# A nanobody against a Bacillaceae DUF1878 domain-containing protein

Target sequence: METIEERVERLEFYNELTVKSIDLSAYPFYALIMENKLTEEEMQETEELCTRLAKKYEVMQEEGFVHYTALLIEFAGMLTPKLKPRQAIMALRDQDLFLPLMKKLYELSLTYE

Starting nanobody: EVQLVESGGGLVQPGRSLTLSCAASGFTVSTNGMTWYRQAPGKQRELVAFIVRDYILYADSVKGRFTISRDNAKNSIYLQMNSLRPEDTALYYCAAQVRSPVRPDYSRTYWGQGTQVTVSS

A model of the two together, with the target as the first chain:
Amino acid sequence: METIEERVERLEFYNELTVKSIDLSAYPFYALIMENKLTEEEMQETEELCTRLAKKYEVMQEEGFVHYTALLIEFAGMLTPKLKPRQAIMALRDQDLFLPLMKKLYELSLTYE
Amino acid sequence: EVQLVESGGGLVQPGRSLTLSCAASGFTVSTNGMTWYRQAPGKQRELVAFIVRDYILYADSVKGRFTISRDNAKNSIYLQMNSLRPEDTALYYCAAQVRSPVRPDYSRTYWGQGTQVTVSS
């Protein structure tokens, strides 16, 4: 009978084989999650943050705002400590997740670098 | 109760230095986003510097002259301002994004009262 430890070792081995079999360059956000060992909950929190900020960005655009620095500050302030804000922005952008927001956040991050 | 108290402002000559302090209570600076803003008369409030954990941002106009730092033991942040110019004259504010204890997916921004910096010959 397989012990818990033996099951973990087998699953880790299968995961290594799976990762070798796919092109992670197309999935930089998922690569970032795995590299920084985010839990499923932490990934969901990141996606929920981006969803909320994307809606906020849309409303701000409809209302004629021209300054969006608050979005970058909120993103960086609320992002999980396991991720560096600019790396997360680039990874999300390059995986086409939350694209209008991520393009704006990237632009802003260069201005305040 | 969340409070932010700025200090260290004053009147200085161009080219001199000042250090601003922001003492925080009711939350921990080490785990929350902390910002210095400034507002000159007749102008919009602008970001000066931001720190969260090891991530730091500076406005282009102050990069290389101003340094934000954090002292976790004193629960405070600082703004070291070197090579001050007349255009740095403004009311400087400390701000914090603090997560809601009831709704942890939300944050609230708290503001200090500000400390005046005047750079004049």

The site is mostly helical. The binder's CDR2 loop meets target Leu72, Ile73, Ala76, Gly77, Pro81 and Pro85, while CDR3 reaches target Ile73, Met78 and Arg52. CDR2 and the framework also touch the target's C-terminal Tyr112 and Glu113. Numbering is sequential along each chain, rather than by an antibody scheme.

All structures and binding effects here are computed predictions, not experimental measurements. Each round is compared with the parent sequence, the best design up to that point.

## CDR3 and CDR2

Is the S107G variant predicted to strengthen or weaken binding? Neither: predicted binding stays about the same, and the parent sequence stands. In CDR3, Ser107 rests against target Met78, which glycine only grazes. Elsewhere, some contacts form and others break.

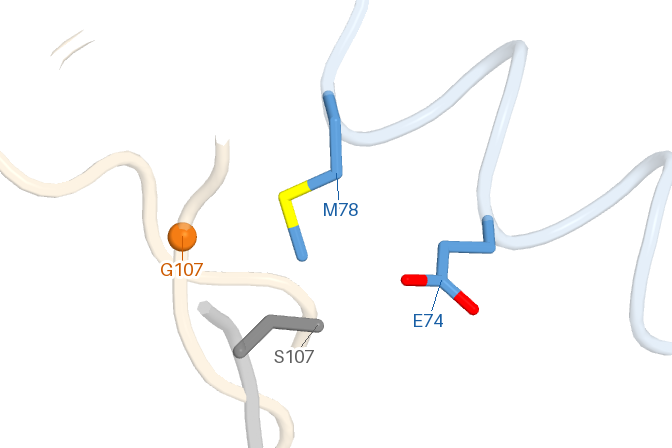
S107G, with the old side chain in gray, the new residue in orange and target Glu74 and Met78 in blue. Here and below, any dashes link polar atoms that lie close in one sampled model; a bond that most other predictions lack is treated as absent in the text.

Does L57K favour binding or disfavour it? The prediction strongly disfavours it, and it is dropped. Leu57 in CDR2 sits against target Leu72 and Tyr112. The variant cannot be placed reliably, but a charged lysine plausibly suits this hydrophobic patch poorly.

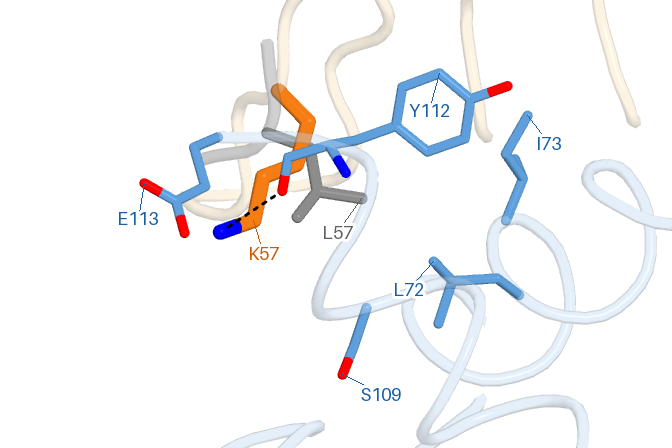
L57K beside target Leu72, Ile73 and Tyr112.

With R53W and R99L together, is binding tighter or looser? It is predicted to be far looser, so neither is kept. Arg53 in CDR2 and Arg99 in CDR3 hydrogen-bond to the target backbone at Leu79 and Met78, respectively. The variant's pose is uncertain, and neither change can be blamed individually.

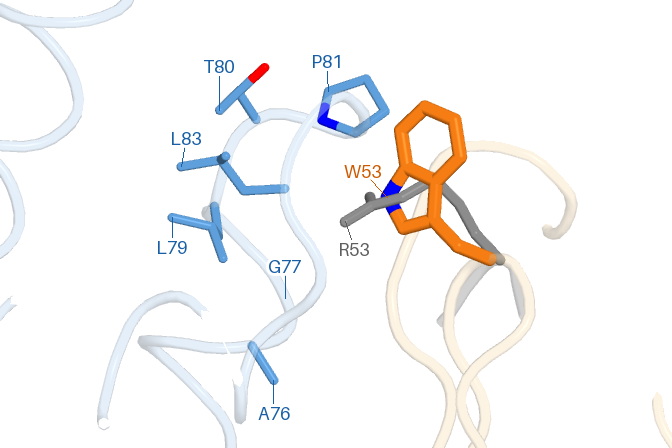
R53W laid onto the earlier design's pose, near target Leu79 and Pro81.

Does Y58V tend to improve or spoil binding? It seems to do neither in the model, and Tyr58 stays. This CDR2 residue makes a backbone-to-backbone hydrogen bond with target Tyr112, whereas valine only brushes the target's C-terminus. The aromatic ring appears to contribute little.

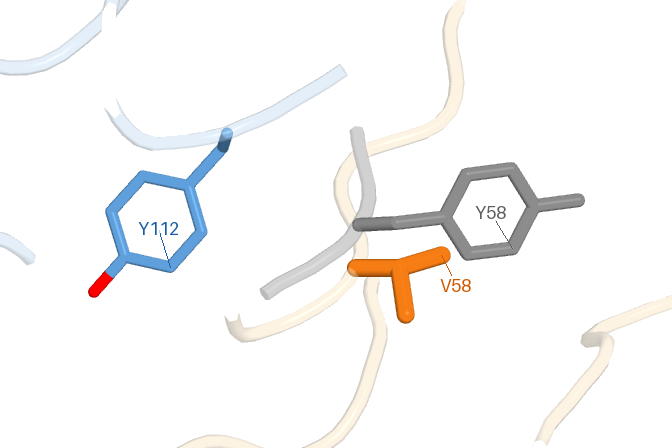
Y58V beside target Tyr112.

Is Q97L expected to enhance or reduce affinity? It is expected to enhance it greatly, and it enters the parent sequence. Gln97 in CDR3 touches target Ile73; leucine keeps that contact and adds target Gly77. Glycine leaves room on a helix surface, which a nonpolar side chain probably covers more favourably than a polar amide. In the framework, Lys63 gains contacts with target Thr111 and Tyr112, while binder Gln44 loses its hydrogen bond to target His67.

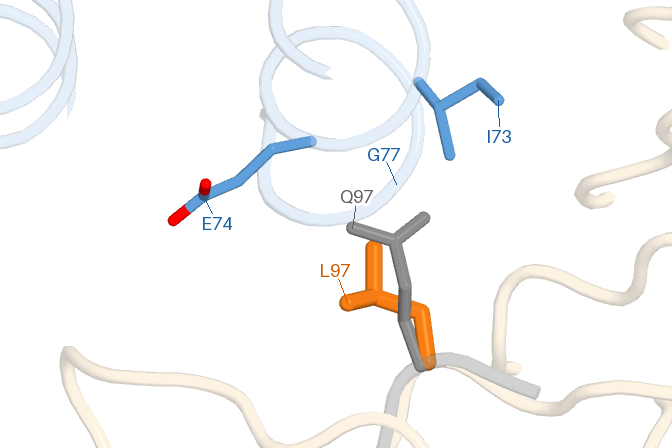
Q97L beside target Ile73, Glu74 and Gly77.

## Around the target's prolines and C-terminus

Is Y55L predicted to strengthen or weaken binding? It is predicted to weaken it sharply and is discarded. In the parent sequence, Tyr55 of CDR2 lies against target Ala76, Pro85 and Glu113, hydrogen-bonding to the glutamate. Leucine, shorter and without a hydroxyl, touches target Leu72 instead, and binder Leu47, Val52 and Tyr58 also lose contacts.

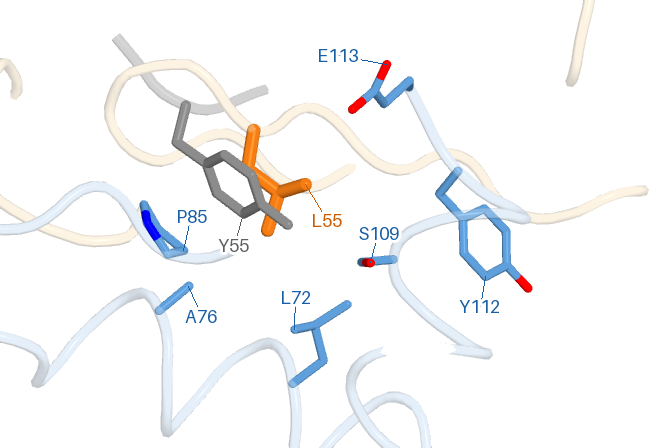
Y55L among target Leu72, Ala76, Pro85 and Glu113.

Does pairing R53L with Y55F favour binding or disfavour it? The model disfavours the pair, and both are set aside. Binder Leu53 meets target Pro81, as arginine does. Binder Phe55 retains target Ala76 and Pro85 but loses Glu113. The missing hydroxyl may matter, although this round cannot separate the changes.

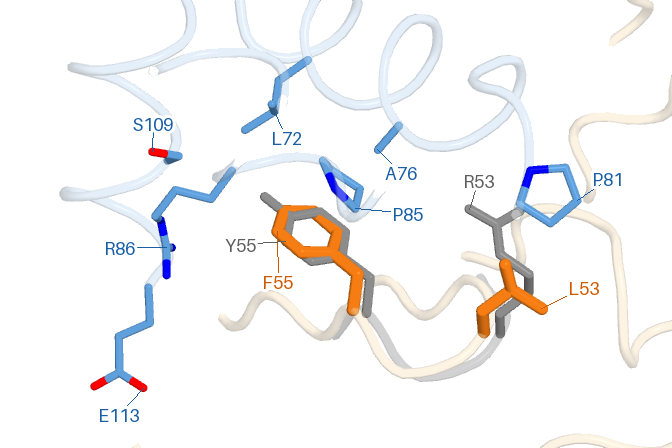
R53L and Y55F with target Ala76, Pro81, Pro85 and Glu113.

Does the Y58R variant bind more tightly or more loosely? It is predicted to bind about as well and is not adopted. The backbone hydrogen bond moves from target Tyr112 to Glu113, with which arginine also forms a salt bridge. Binder Lys63 loses contacts with target Thr111 and Tyr112, perhaps cancelling any gain.

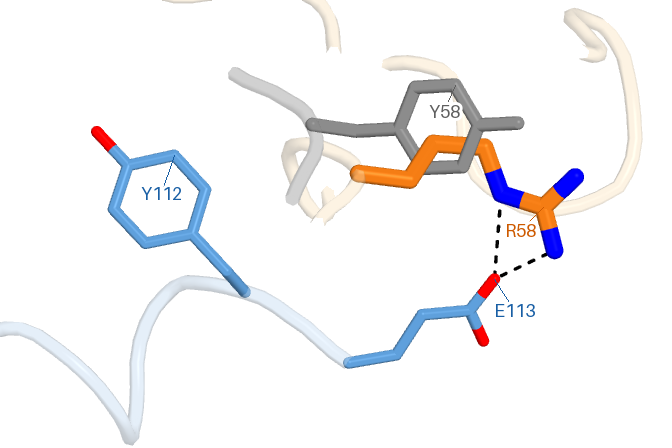
Y58R beside target Tyr112 and Glu113.

Does R53L alone improve or spoil binding? It spoils predicted binding, so Arg53 remains. Both side chains touch target Pro81, and the variant even gains a salt bridge from binder Asp54 to target Lys84. The contacts do not explain the loss, but R53L could account for the decline seen when it accompanies Y55F.

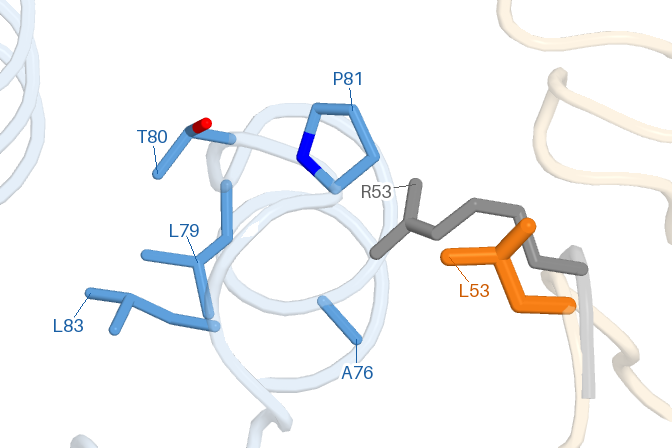
R53L near target Leu79, Thr80 and Pro81.

Are Y55N and R99V together expected to raise or lower affinity? They are expected to lower it greatly, and neither is retained. No dependable pose emerges. Asparagine lacks the ring that meets target Ala76 and Pro85, and valine's side chain cannot replace arginine's hydrogen bond to the backbone of target Met78. Either loss could matter.

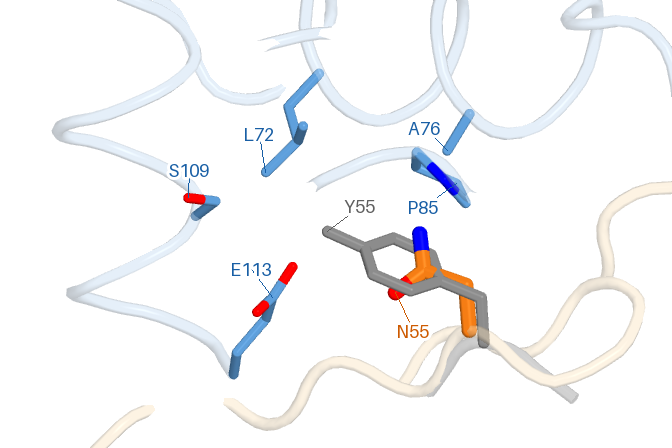
Y55N laid onto the earlier design's pose, near target Ala76, Pro85 and Glu113.

## The target's Ile73 helix and its surroundings

Is T35V with Y58L predicted to strengthen or weaken binding? The pair is predicted to weaken it and is dropped. In CDR1, Val35 meets target Ile73 more fully than threonine does. Binder Leu58 shifts its backbone bond from target Tyr112 to Glu113, and binder Val52 and Lys63 lose contacts. Other replacements at position 58 are tolerated, which casts suspicion on T35V without isolating it.

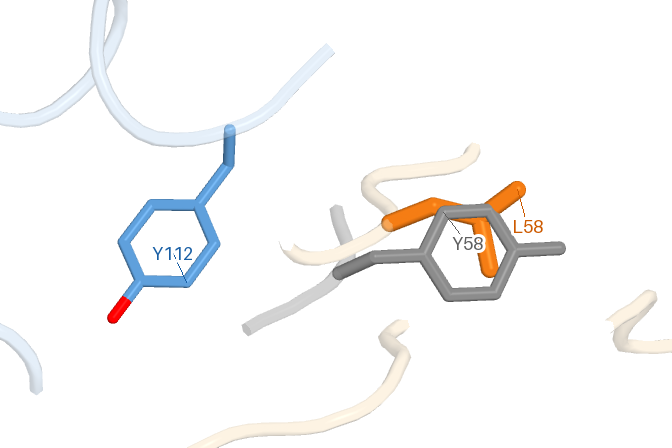
Y58L beside target Tyr112.

Does F50M favour binding or disfavour it? It heavily disfavours modelled binding, so Phe50 stays. This CDR2 ring covers target Ile73 and Ala76. The variant has no trustworthy pose, but flexible methionine may be a poor substitute for a broad, rigid surface, despite being hydrophobic too.

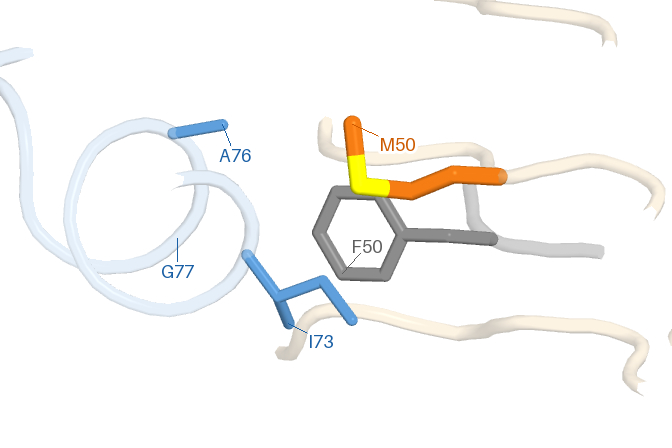
F50M beside target Ile73, Ala76 and Gly77.

Does R53Y make binding tighter or looser? Tighter, by prediction, and it joins Q97L in the parent sequence. Tyrosine touches target Pro81 just as arginine does, while binder Val52 loses contact with target Ala76. Aromatic rings often stack well on proline, which could explain why tyrosine helps where leucine, touching the same residue, does not.

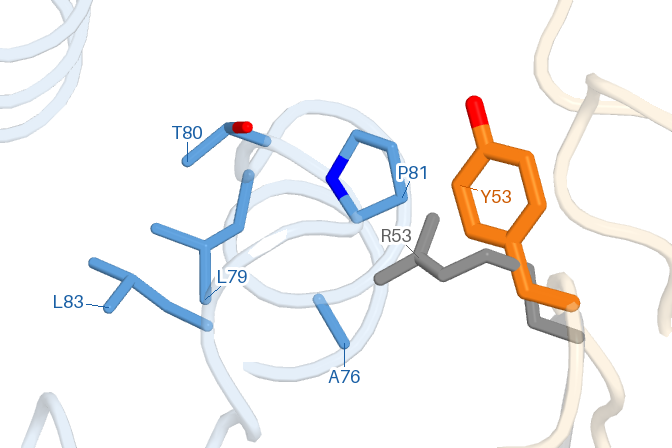
R53Y near target Leu79, Pro81 and Leu83.

Do Y55R and S107Y together improve or spoil binding? They spoil it badly in the prediction and are discarded. Binder Arg55 hydrogen-bonds to the target backbone at Ala76, Leu79, Thr80 and Leu83 but gives up Glu113. Binder Tyr107 keeps target Met78 and adds a hydrogen bond to Glu74. Meanwhile binder Val52, Tyr58 and Lys63 lose contacts, so the new bonds may come at the expense of the wider fit.

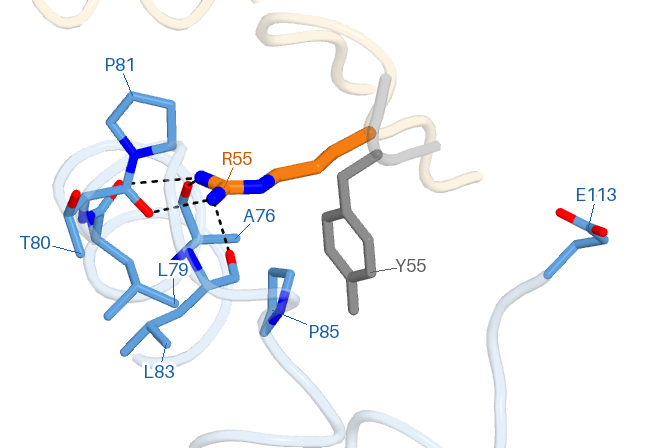
Y55R among target Ala76, Leu79, Thr80, Leu83 and Glu113.

Is L57Y expected to enhance or reduce affinity? A large reduction is expected, and Leu57 stays. Leucine touches target Leu72, Tyr112 and Glu113, of which tyrosine keeps only Tyr112. Nearby, binder Tyr55 loses target Ala76 and Glu113, suggesting that the bulkier ring displaces its neighbour.

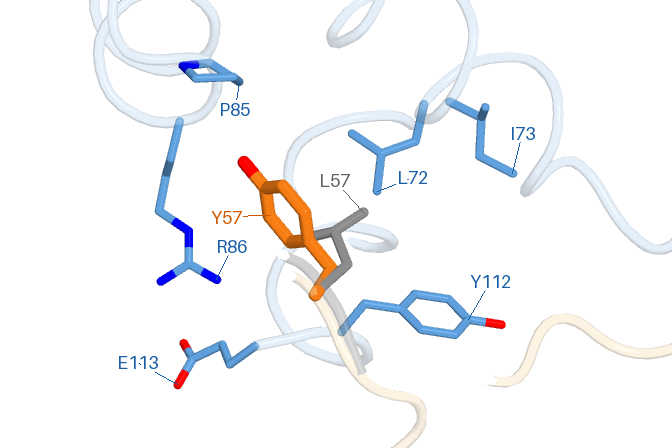
L57Y among target Leu72, Tyr112 and Glu113.

## Around target Arg52, Gly77 and Met78

Is Y106F predicted to strengthen or weaken binding? Neither: the prediction hardly moves, and the parent sequence is unchanged. Tyr106 in CDR3 leans on target Arg52, while phenylalanine only skims target Met78. The hydroxyl and the arginine contact both seem dispensable.

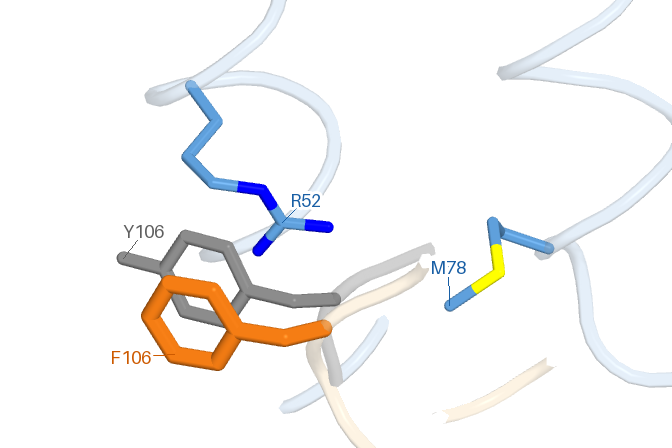
Y106F with target Arg52 and Met78.

Do S107G and R108E together favour binding or disfavour it? They favour predicted binding, and both are carried forward. Binder Gly107 largely withdraws from target Met78, and neither residue at position 108 makes a lasting contact. However, binder Pro104 and Asp105 gain contacts with target Glu45 and Leu49, respectively, although binder Arg103 approaches the like-charged target Arg52. CDR3 may be settling differently. S107G alone is about neutral in the starting design, so the gain may involve R108E or the combination.

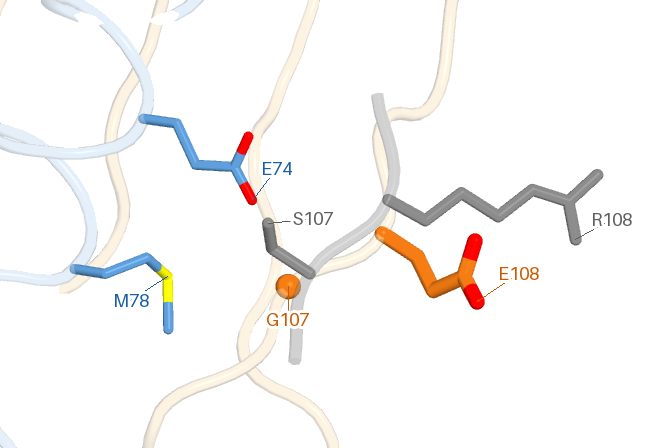
S107G and R108E with target Glu74 and Met78.

Does the V52L variant bind more tightly or more loosely? More loosely, according to the model, so Val52 is kept. Either CDR2 side chain rests on target Gly77, and the contacts leave the difference unexplained. Compact valine may simply fit the space better.

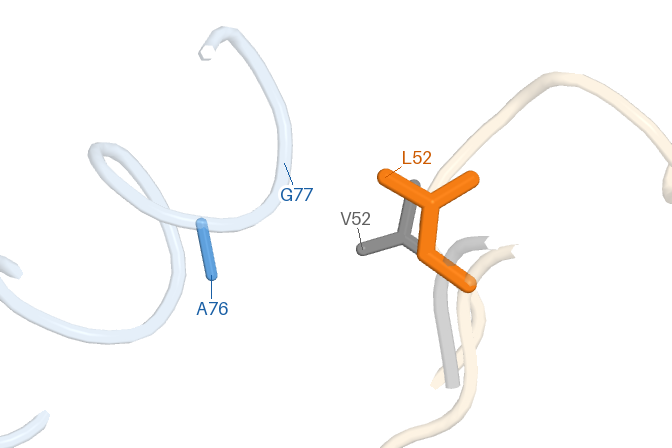
V52L beside target Ala76 and Gly77.

## The whole interface

The best design carries R53Y, Q97L, S107G and R108E, and is predicted to bind far better than the start, with a confidently modelled interface.

Final sequence: EVQLVESGGGLVQPGRSLTLSCAASGFTVSTNGMTWYRQAPGKQRELVAFIVYDYILYADSVKGRFTISRDNAKNSIYLQMNSLRPEDTALYYCAALVRSPVRPDYGETYWGQGTQVTVSS

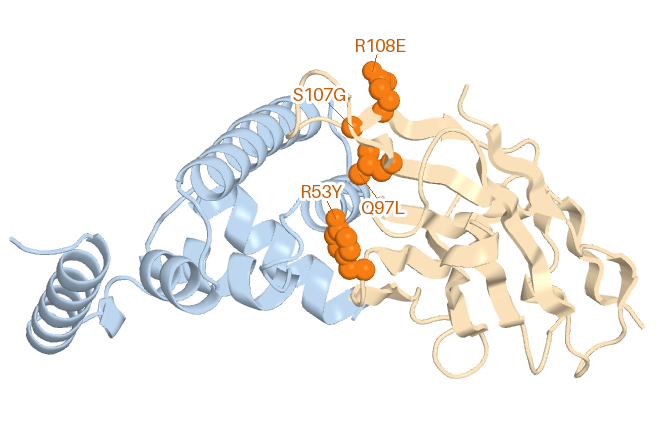
The final complex, with the target in pale blue, the binder in pale orange and side chains that differ from the start as orange spheres.

The predictions favour a binder that covers the target's helix from Leu72 to Met78 with well-fitted nonpolar side chains: aromatic Phe50, compact Val52, and leucines at 57 and 97. They also favour tyrosine at binder position 53, against target Pro81, and at 55, spanning target Ala76, Pro85 and Glu113. Binder Arg99 hydrogen-bonds to the target backbone, though its contribution is never tested alone.

Binder positions 58 and 106 tolerate the single changes tried, and Gly107 with Glu108 is favoured as a pair. The predictions argue against lysine or tyrosine at 57, leucine at 52 or 53, and giving up the ring at 50 or 55. Extra hydrogen bonds or salt bridges bring no assured gain in predicted binding, particularly when existing contacts are lost.